# Side-chain edits at the interface of an antibody Fv and an FCD domain-containing protein

The target was an FCD domain-containing protein: MDQQRFTKTAKGSKEIEERSGLLSSVARRILIMTDGKRSRADLLQTFSINELEEGLARLELLKLVEEVGSNGHGIVSIDQRALSQIRQMMHMSNQQYLAGQLDRFLNEDFAHIHNRAGLEPVLEHWHRLLCDAGHEVTAYAYLRQIKSTLGWDKRAA

The starting Fv, numbered sequentially along each chain, was: VH: QVQLVQSGAEVKKPGASVKVSCKASGYTRTSYRINWVRQAPGQGLEWMGWIIPRNGKTNYAQKVQGRVTMTADTSTSTAYMDLRSLRSDDTAVYYCARQDYSLYYDLMAVWGQGTTVTVSS VL: DIVMTQTPLSLSVTPGQPASISCKSSQSFVDPMGDSNLYWYLQKPGQPPQLLIYKVSDRASGVPDRFSGSGSGTDFTLKISRVEAEDVGIYYCMQRTDQTSTFGQGTKVEIK

Predicted starting complex, target first:
Amino acid sequence: MDQQRFTKTAKGSKEIEERSGLLSSVARRILIMTDGKRSRADLLQTFSINELEEGLARLELLKLVEEVGSNGHGIVSIDQRALSQIRQMMHMSNQQYLAGQLDRFLNEDFAHIHNRAGLEPVLEHWHRLLCDAGHEVTAYAYLRQIKSTLGWDKRAA
Amino acid sequence: QVQLVQSGAEVKKPGASVKVSCKASGYTRTSYRINWVRQAPGQGLEWMGWIIPRNGKTNYAQKVQGRVTMTADTSTSTAYMDLRSLRSDDTAVYYCARQDYSLYYDLMAVWGQGTTVTVSS
Amino acid sequence: DIVMTQTPLSLSVTPGQPASISCKSSQSFVDPMGDSNLYWYLQKPGQPPQLLIYKVSDRASGVPDRFSGSGSGTDFTLKISRVEAEDVGIYYCMQRTDQTSTFGQGTKVEIK
């Protein structure tokens, strides 16, 4: 619960610019602070529990914000160069260790991954496949490199 | 947190077999493997092999290849090591060690308490 | 199998003095990223091994900085800059590949 994160929709971004008058002062301050990175716990450093719950409920009802995936950073885009490098590592390991079982995914689905919410389940599945194939050292090496490249070793503040 | 509890001490004669169990308790949802490591009296650690309980895949150390069978029962969270054609130099403490993997960790840090196997005529 | 050879097999060290343990492998064991998965464990009396160092030089969580690892290729070293009473035990290096793990024969460290 404390790890929930929220981000502005396109409509929410327009509300900041155009100031329609639909929001209380508190709800507007919450909207401004929803950046996809701040968790509920982070927002509770500024707002009371009652303020935050009422404000977020209002913002969601008006479709000005939406919940980010459970892992946080879910809609922050991942650099395309990094995604290309990750795809290449997956492709090589798929051929060497997994007998091509990820071929269809890499050819047809990987291109739809744009953010952490899309990538992290894929990395978890890939890691499991390599470990189940008896290649846990290889899996660790790839994932350590990927996490370093993406800055996932650092805790988001 | 995961804890590993091994079966009790065994006394065997040369030529017999022994089957040591290693039961995991505590909460886990990660992929893992169980390593078996033995330590003869006054001697160092000797890796014997691993099993991946999820699919039954194994790999054995060359020294024990042909005499060891590792199995697992995922319904009871228990791994087994069966060592056959016992000799006096198989006298050792046998450890199981769990290696957990997730996106965020992959270290072999959880060990059973050890099972003493004594082989004597 | 890869053979790991430790030297010395025994050390007797005055408290506060340094200690150094060598581990040599019979062949290279680099991973796809070019790193060696070389580990150091401490086994205190009556206990299972505990991890000190992984990937040659990385300290495990909670391990004091007086422990350091180094090396490359087939030659690796564990150093303890100032040995303390709690450091007594048997130190093992371990190599790790996808298929196998191999321990060195161990180095017993004692306080004089």

The site was largely helical. Heavy-chain CDR-H2 met target R128, D132 and A133, while CDR-H3 reached target E120, L123 and L143. The light chain lay along target H135 to Q145, and both chains formed salt bridges with target E136. All structures and outcomes were computed predictions, untested by experiment.

## CDR-H2 and the light-chain loops

The first trial combined heavy-chain S102→M with light-chain P32→R and D58→N. The serine had grazed target H127, the proline had rested against target T138, and the aspartate had lacked a steady contact. The variant showed reduced predicted binding relative to the starting Fv, which remained the working design. It could not be placed reliably on the target, and no single edit could be blamed.

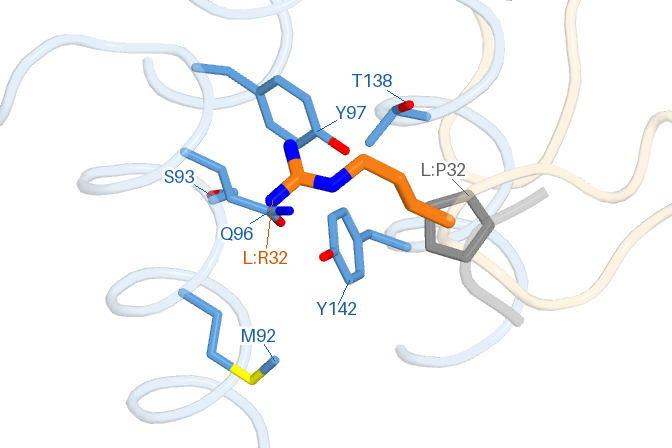
Light-chain P32→R is overlaid on the earlier pose, with the old side chain gray, the new one orange, and target residues, including T138 and Y142, blue. Each close-up shows one of several predicted models, with close polar atoms joined by dashes; the text goes by what most predictions agree on, which may be fewer bonds.

Heavy-chain R54→I replaced an arginine that formed a salt bridge with target D132 while lying against the like-charged target R128. Built from the working design, the variant was the weaker predicted binder. Its position was uncertain, but losing the salt bridge plausibly cost more than relieving the repulsion gained.

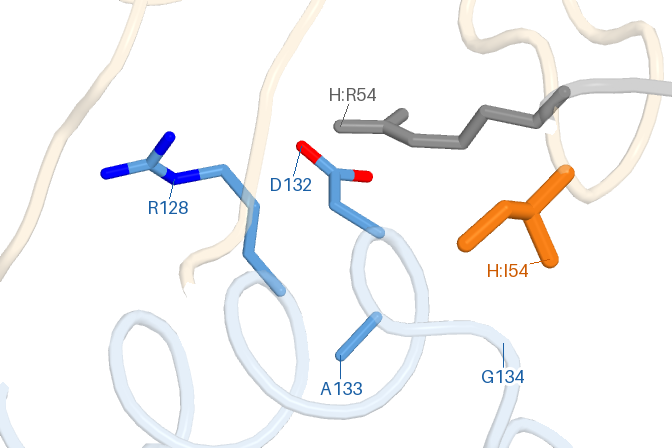
Heavy-chain R54→I is shown near target R128 and D132.

Heavy-chain R54→S put a small polar residue in place of the same arginine. This variant was expected to bind less avidly than the working design, and had no dependable pose. With hydrophobic and polar replacements both rejected, arginine's charge and reach appeared to matter.

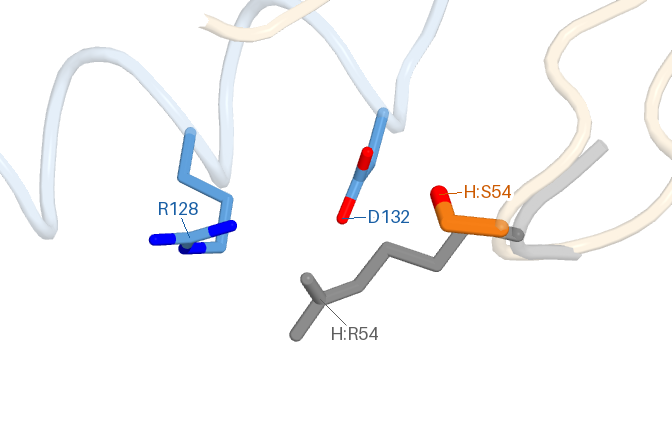
Heavy-chain R54→S is overlaid on the earlier pose beside target R128 and D132.

Light-chain K55→R altered a lysine lying against target Y140, near the positive target R144. The edit was predicted to be beneficial and entered the working design. The arginine packed against both residues, although heavy-chain R33 lost its hydrogen bond to the target C131 backbone. Flat guanidinium groups can stack despite their like charges, which may explain the gain.

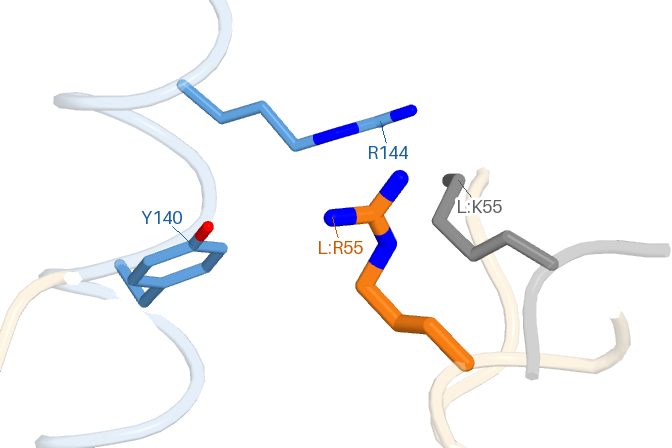
Light-chain K55→R is shown with target Y140 and R144.

## Around the target's G134–H135 loop

Heavy-chain Y101→F came with light-chain M33→F and D98→E. The tyrosine had contacted target C131 and E136, and the methionine target A141, Y142 and Q145. The aspartate had hydrogen-bonded to target H135, T138 and the E136–T138 backbone. The variant showed greatly reduced predicted binding and no reliable pose. Glutamate's extra length may have disrupted that network, but its effect was not isolated.

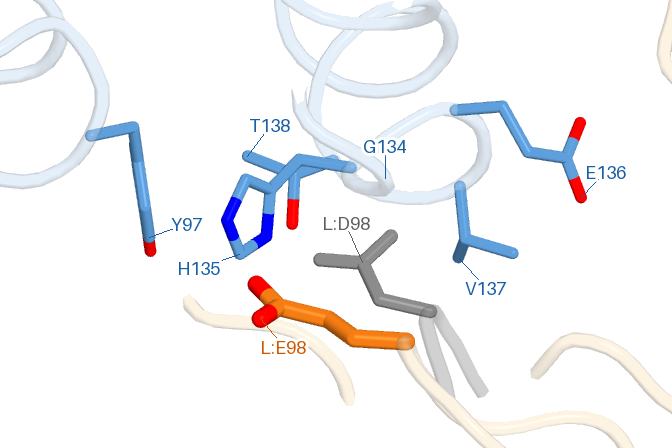
Light-chain D98→E is overlaid on the earlier pose near target H135 to T138.

The next trial joined heavy-chain K57→R to light-chain D35→Y and N37→R. The original residues had, respectively, hydrogen-bonded to the target A133 backbone, paired with target R144 and brushed target V137. Beside the working design, this was a much weaker predicted binder, with no settled placement. Added bulk or the lost salt bridge could have contributed.

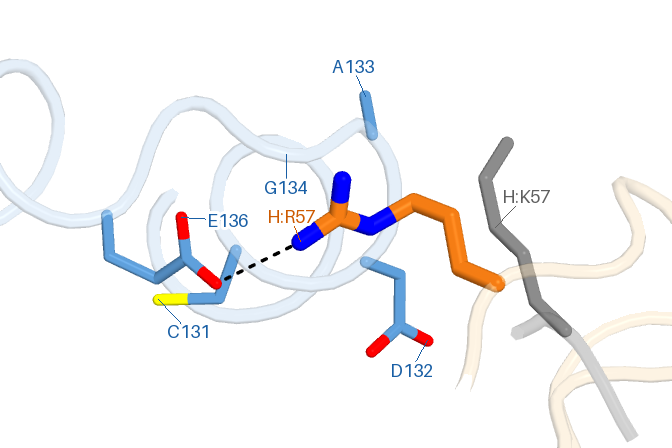
Heavy-chain K57→R is shown near target D132, A133 and G134.

Heavy-chain R29→Y and Q99→N accompanied light-chain D98→Y. The arginine had touched target I49, the glutamine had hydrogen-bonded to target E136, and the aspartate had held the network around target H135. The variant was expected to bind far less avidly than the working design. Its pose was unresolved, though tyrosine seemed unlikely to reproduce the bonds of a compact carboxylate.

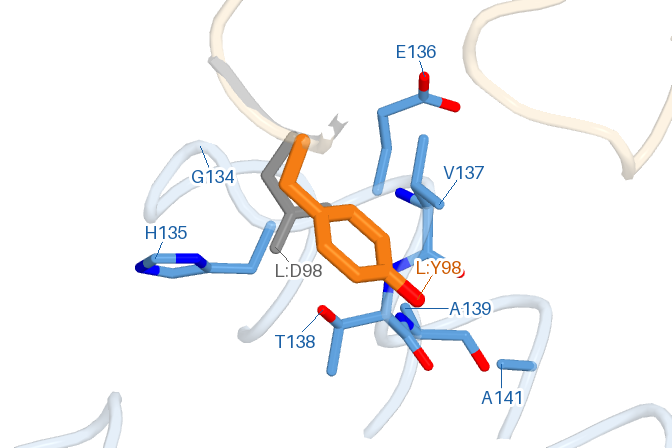
Light-chain D98→Y is overlaid on the earlier pose near target H135 to T138.

## CDR-H1, CDR-H3 and their neighbors

Heavy-chain Y32→F removed the hydroxyl from a residue with no steady target contact. The edit was predicted to be inconsequential and was not kept. Phenylalanine also made no lasting contact, suggesting that the hydroxyl had contributed little.

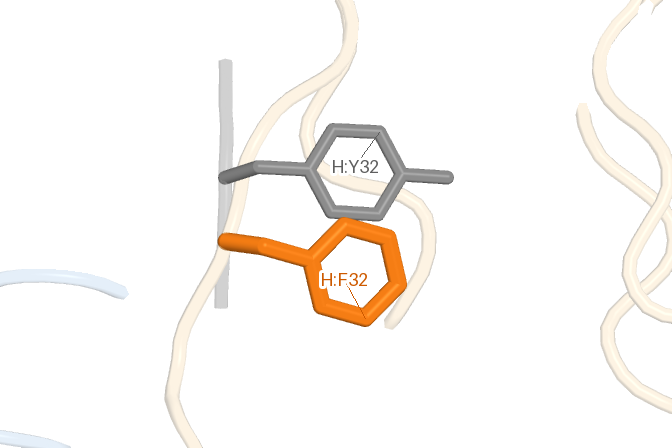
Heavy-chain Y32→F is shown with no target residue near enough to draw.

Heavy-chain R33→K and R54→Q were combined with light-chain D31→I. The first arginine had formed a salt bridge with target E136, the second with target E54 and D132, and the aspartate had lain against target A141. The variant showed sharply reduced predicted binding and could not be positioned with confidence. Weakened charge pairing was a plausible cause, consistent with the earlier heavy-chain R54 edits.

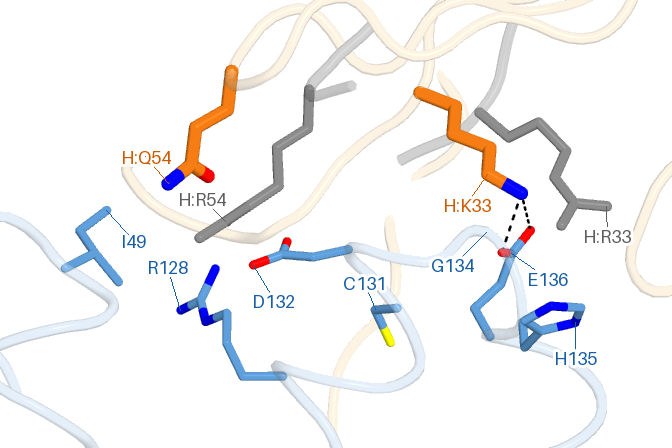
Heavy-chain R33→K and R54→Q are shown near target R128, D132 and E136.

Heavy-chain Y105→L changed a residue that only skimmed target Y140. The resulting binder was predicted to be neither stronger nor weaker than the working design, which was retained. Leucine made the same glancing contact, so the ring seemed dispensable.

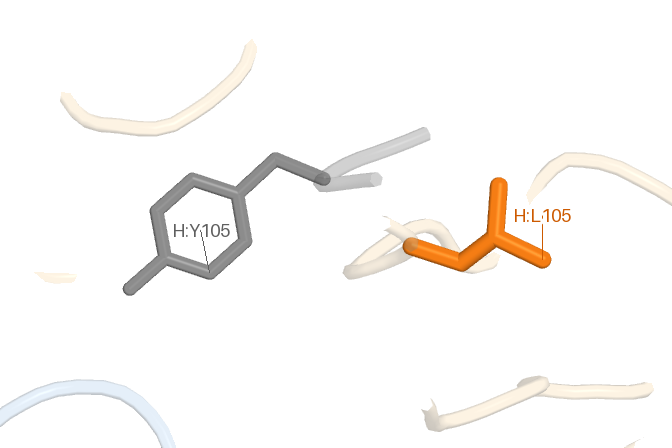
Heavy-chain Y105→L is shown with the old binder overlaid on the new pose and no target residue near enough to draw.

Heavy-chain S31→R and N55→R came with light-chain D31→E. The serine had grazed target R128, the asparagine had hydrogen-bonded to the target D132 backbone, and the aspartate had touched target A141. The variant was expected to bind far less avidly and had no trustworthy pose. Extra positive charge near target R128, or loss of the backbone bond, might have been responsible.

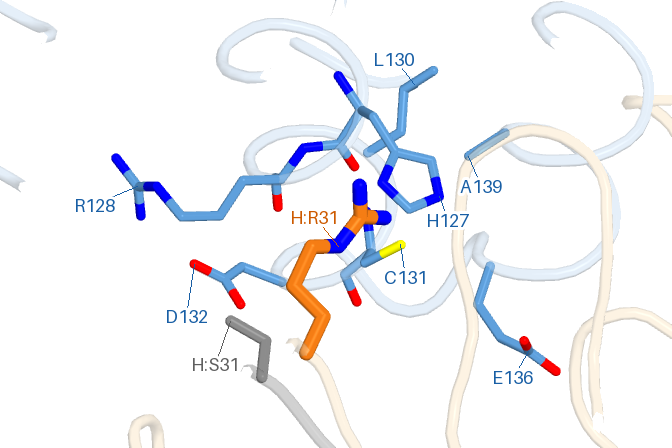
Heavy-chain S31→R is overlaid on the earlier pose near target H127, R128 and C131.

Heavy-chain Y105→V revisited the tyrosine bordering target Y140. The computed verdict was neutral, and the edit was not adopted. Valine also skimmed that residue, which gained a hydrogen bond from the heavy-chain Y104 backbone. As with leucine, the side chain apparently mattered little.

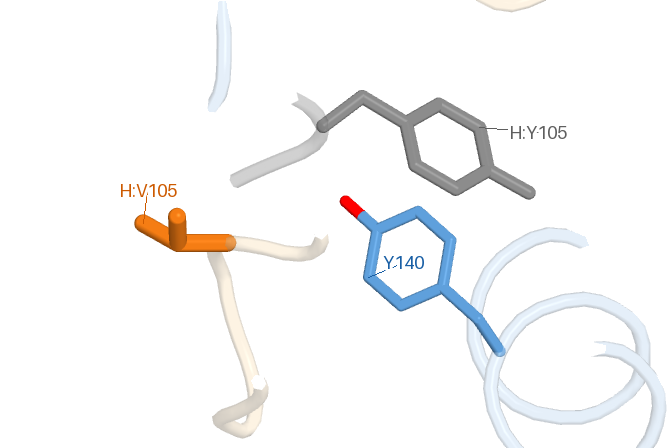
Heavy-chain Y105→V is shown near target Y140, with the old binder overlaid on the new pose.

Heavy-chain R29→Y, S31→Q and K57→L were made together. The arginine had touched target I49, the serine had grazed target R128, and the lysine had packed against target A133 and bonded to its backbone. The variant showed greatly improved predicted binding and became the working design.

The new side chains touched little. Tyrosine had no steady contact, glutamine brushed target R128, C131 and E136, and leucine skimmed target D132 to G134. However, the pose shifted: heavy-chain Y101 traded packing against target C131 for Y140, and the backbones of heavy-chain R33 and S102 gained hydrogen bonds to target E136 and K147, respectively. This reseating probably explained the gain, though no single edit could be credited.

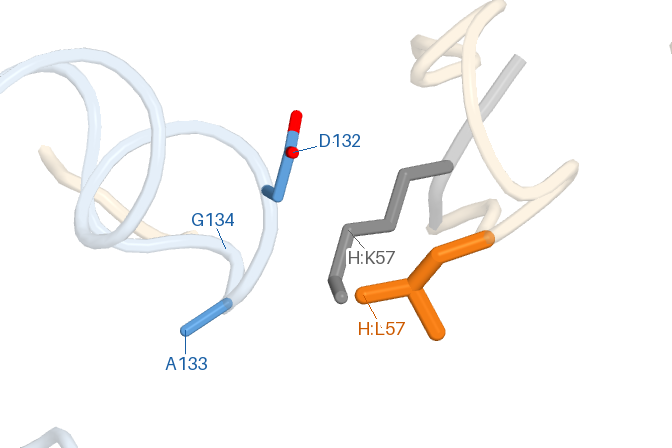
Heavy-chain K57→L is shown with target D132, A133 and G134.

Heavy-chain L103→W enlarged a residue nestled among target E120, L123, E124, L143, K147 and W152. Built from the new working design, it was the weaker predicted binder and was dropped. Tryptophan kept those contacts except target E124, and its backbone bonded to target K147. Heavy-chain R33 gained a bond to the target G134 backbone, but the backbone bonds acquired in the preceding trial disappeared, as did heavy-chain L107's packing against target Y140. The larger ring may have displaced the surrounding loops.

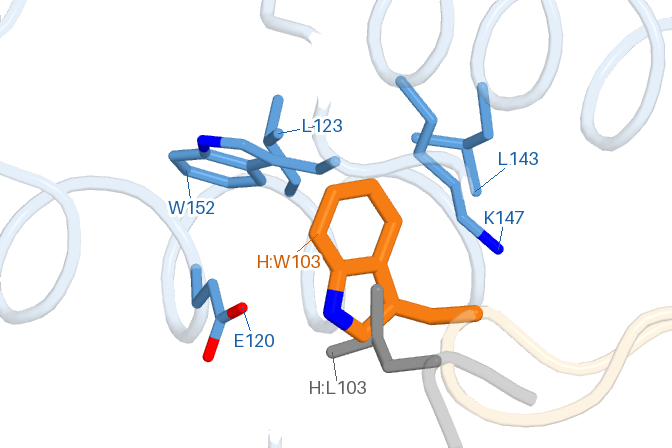
Heavy-chain L103→W is shown among target L123, L143, K147 and W152, with the old binder overlaid on the new pose.

## The interface as a whole

The best design carried heavy-chain R29→Y, S31→Q and K57→L with light-chain K55→R. Its interface was confidently modelled, and its predicted binding far exceeded that of the start.

Its sequence was: VH: QVQLVQSGAEVKKPGASVKVSCKASGYTYTQYRINWVRQAPGQGLEWMGWIIPRNGLTNYAQKVQGRVTMTADTSTSTAYMDLRSLRSDDTAVYYCARQDYSLYYDLMAVWGQGTTVTVSS VL: DIVMTQTPLSLSVTPGQPASISCKSSQSFVDPMGDSNLYWYLQKPGQPPQLLIYRVSDRASGVPDRFSGSGSGTDFTLKISRVEAEDVGIYYCMQRTDQTSTFGQGTKVEIK

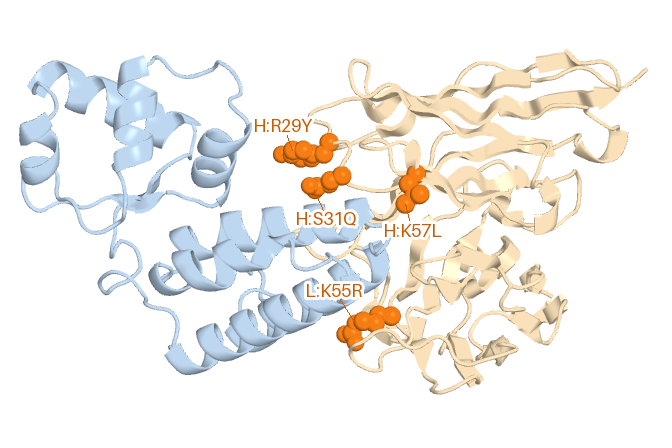
The final complex is shown with the target pale blue, the binder pale orange and the changed side chains as orange spheres.

The predictions favored arginine at heavy-chain 54, paired with target D132; arginine over lysine at light-chain 55, against target R144; and leucine over tryptophan at heavy-chain 103, beside target L123 and L143. The favored interface also held target E136 with heavy-chain R33 and light-chain R96, and hydrogen-bonded to the target backbone through heavy-chain N55 and Y101 and the short carboxylate of light-chain D98. None of these latter residues was edited alone, so their requirements were less certain.

Heavy-chain 32 and 105 tolerated the substitutions tried, while the largest predicted gain came from jointly changing the peripheral heavy-chain positions 29, 31 and 57. Overall, the predictions favored preserving the salt bridges and backbone hydrogen bonds, and avoiding an uncharged residue at heavy-chain 54, extra bulk at heavy-chain 103 and, more tentatively, longer side chains at light-chain 98.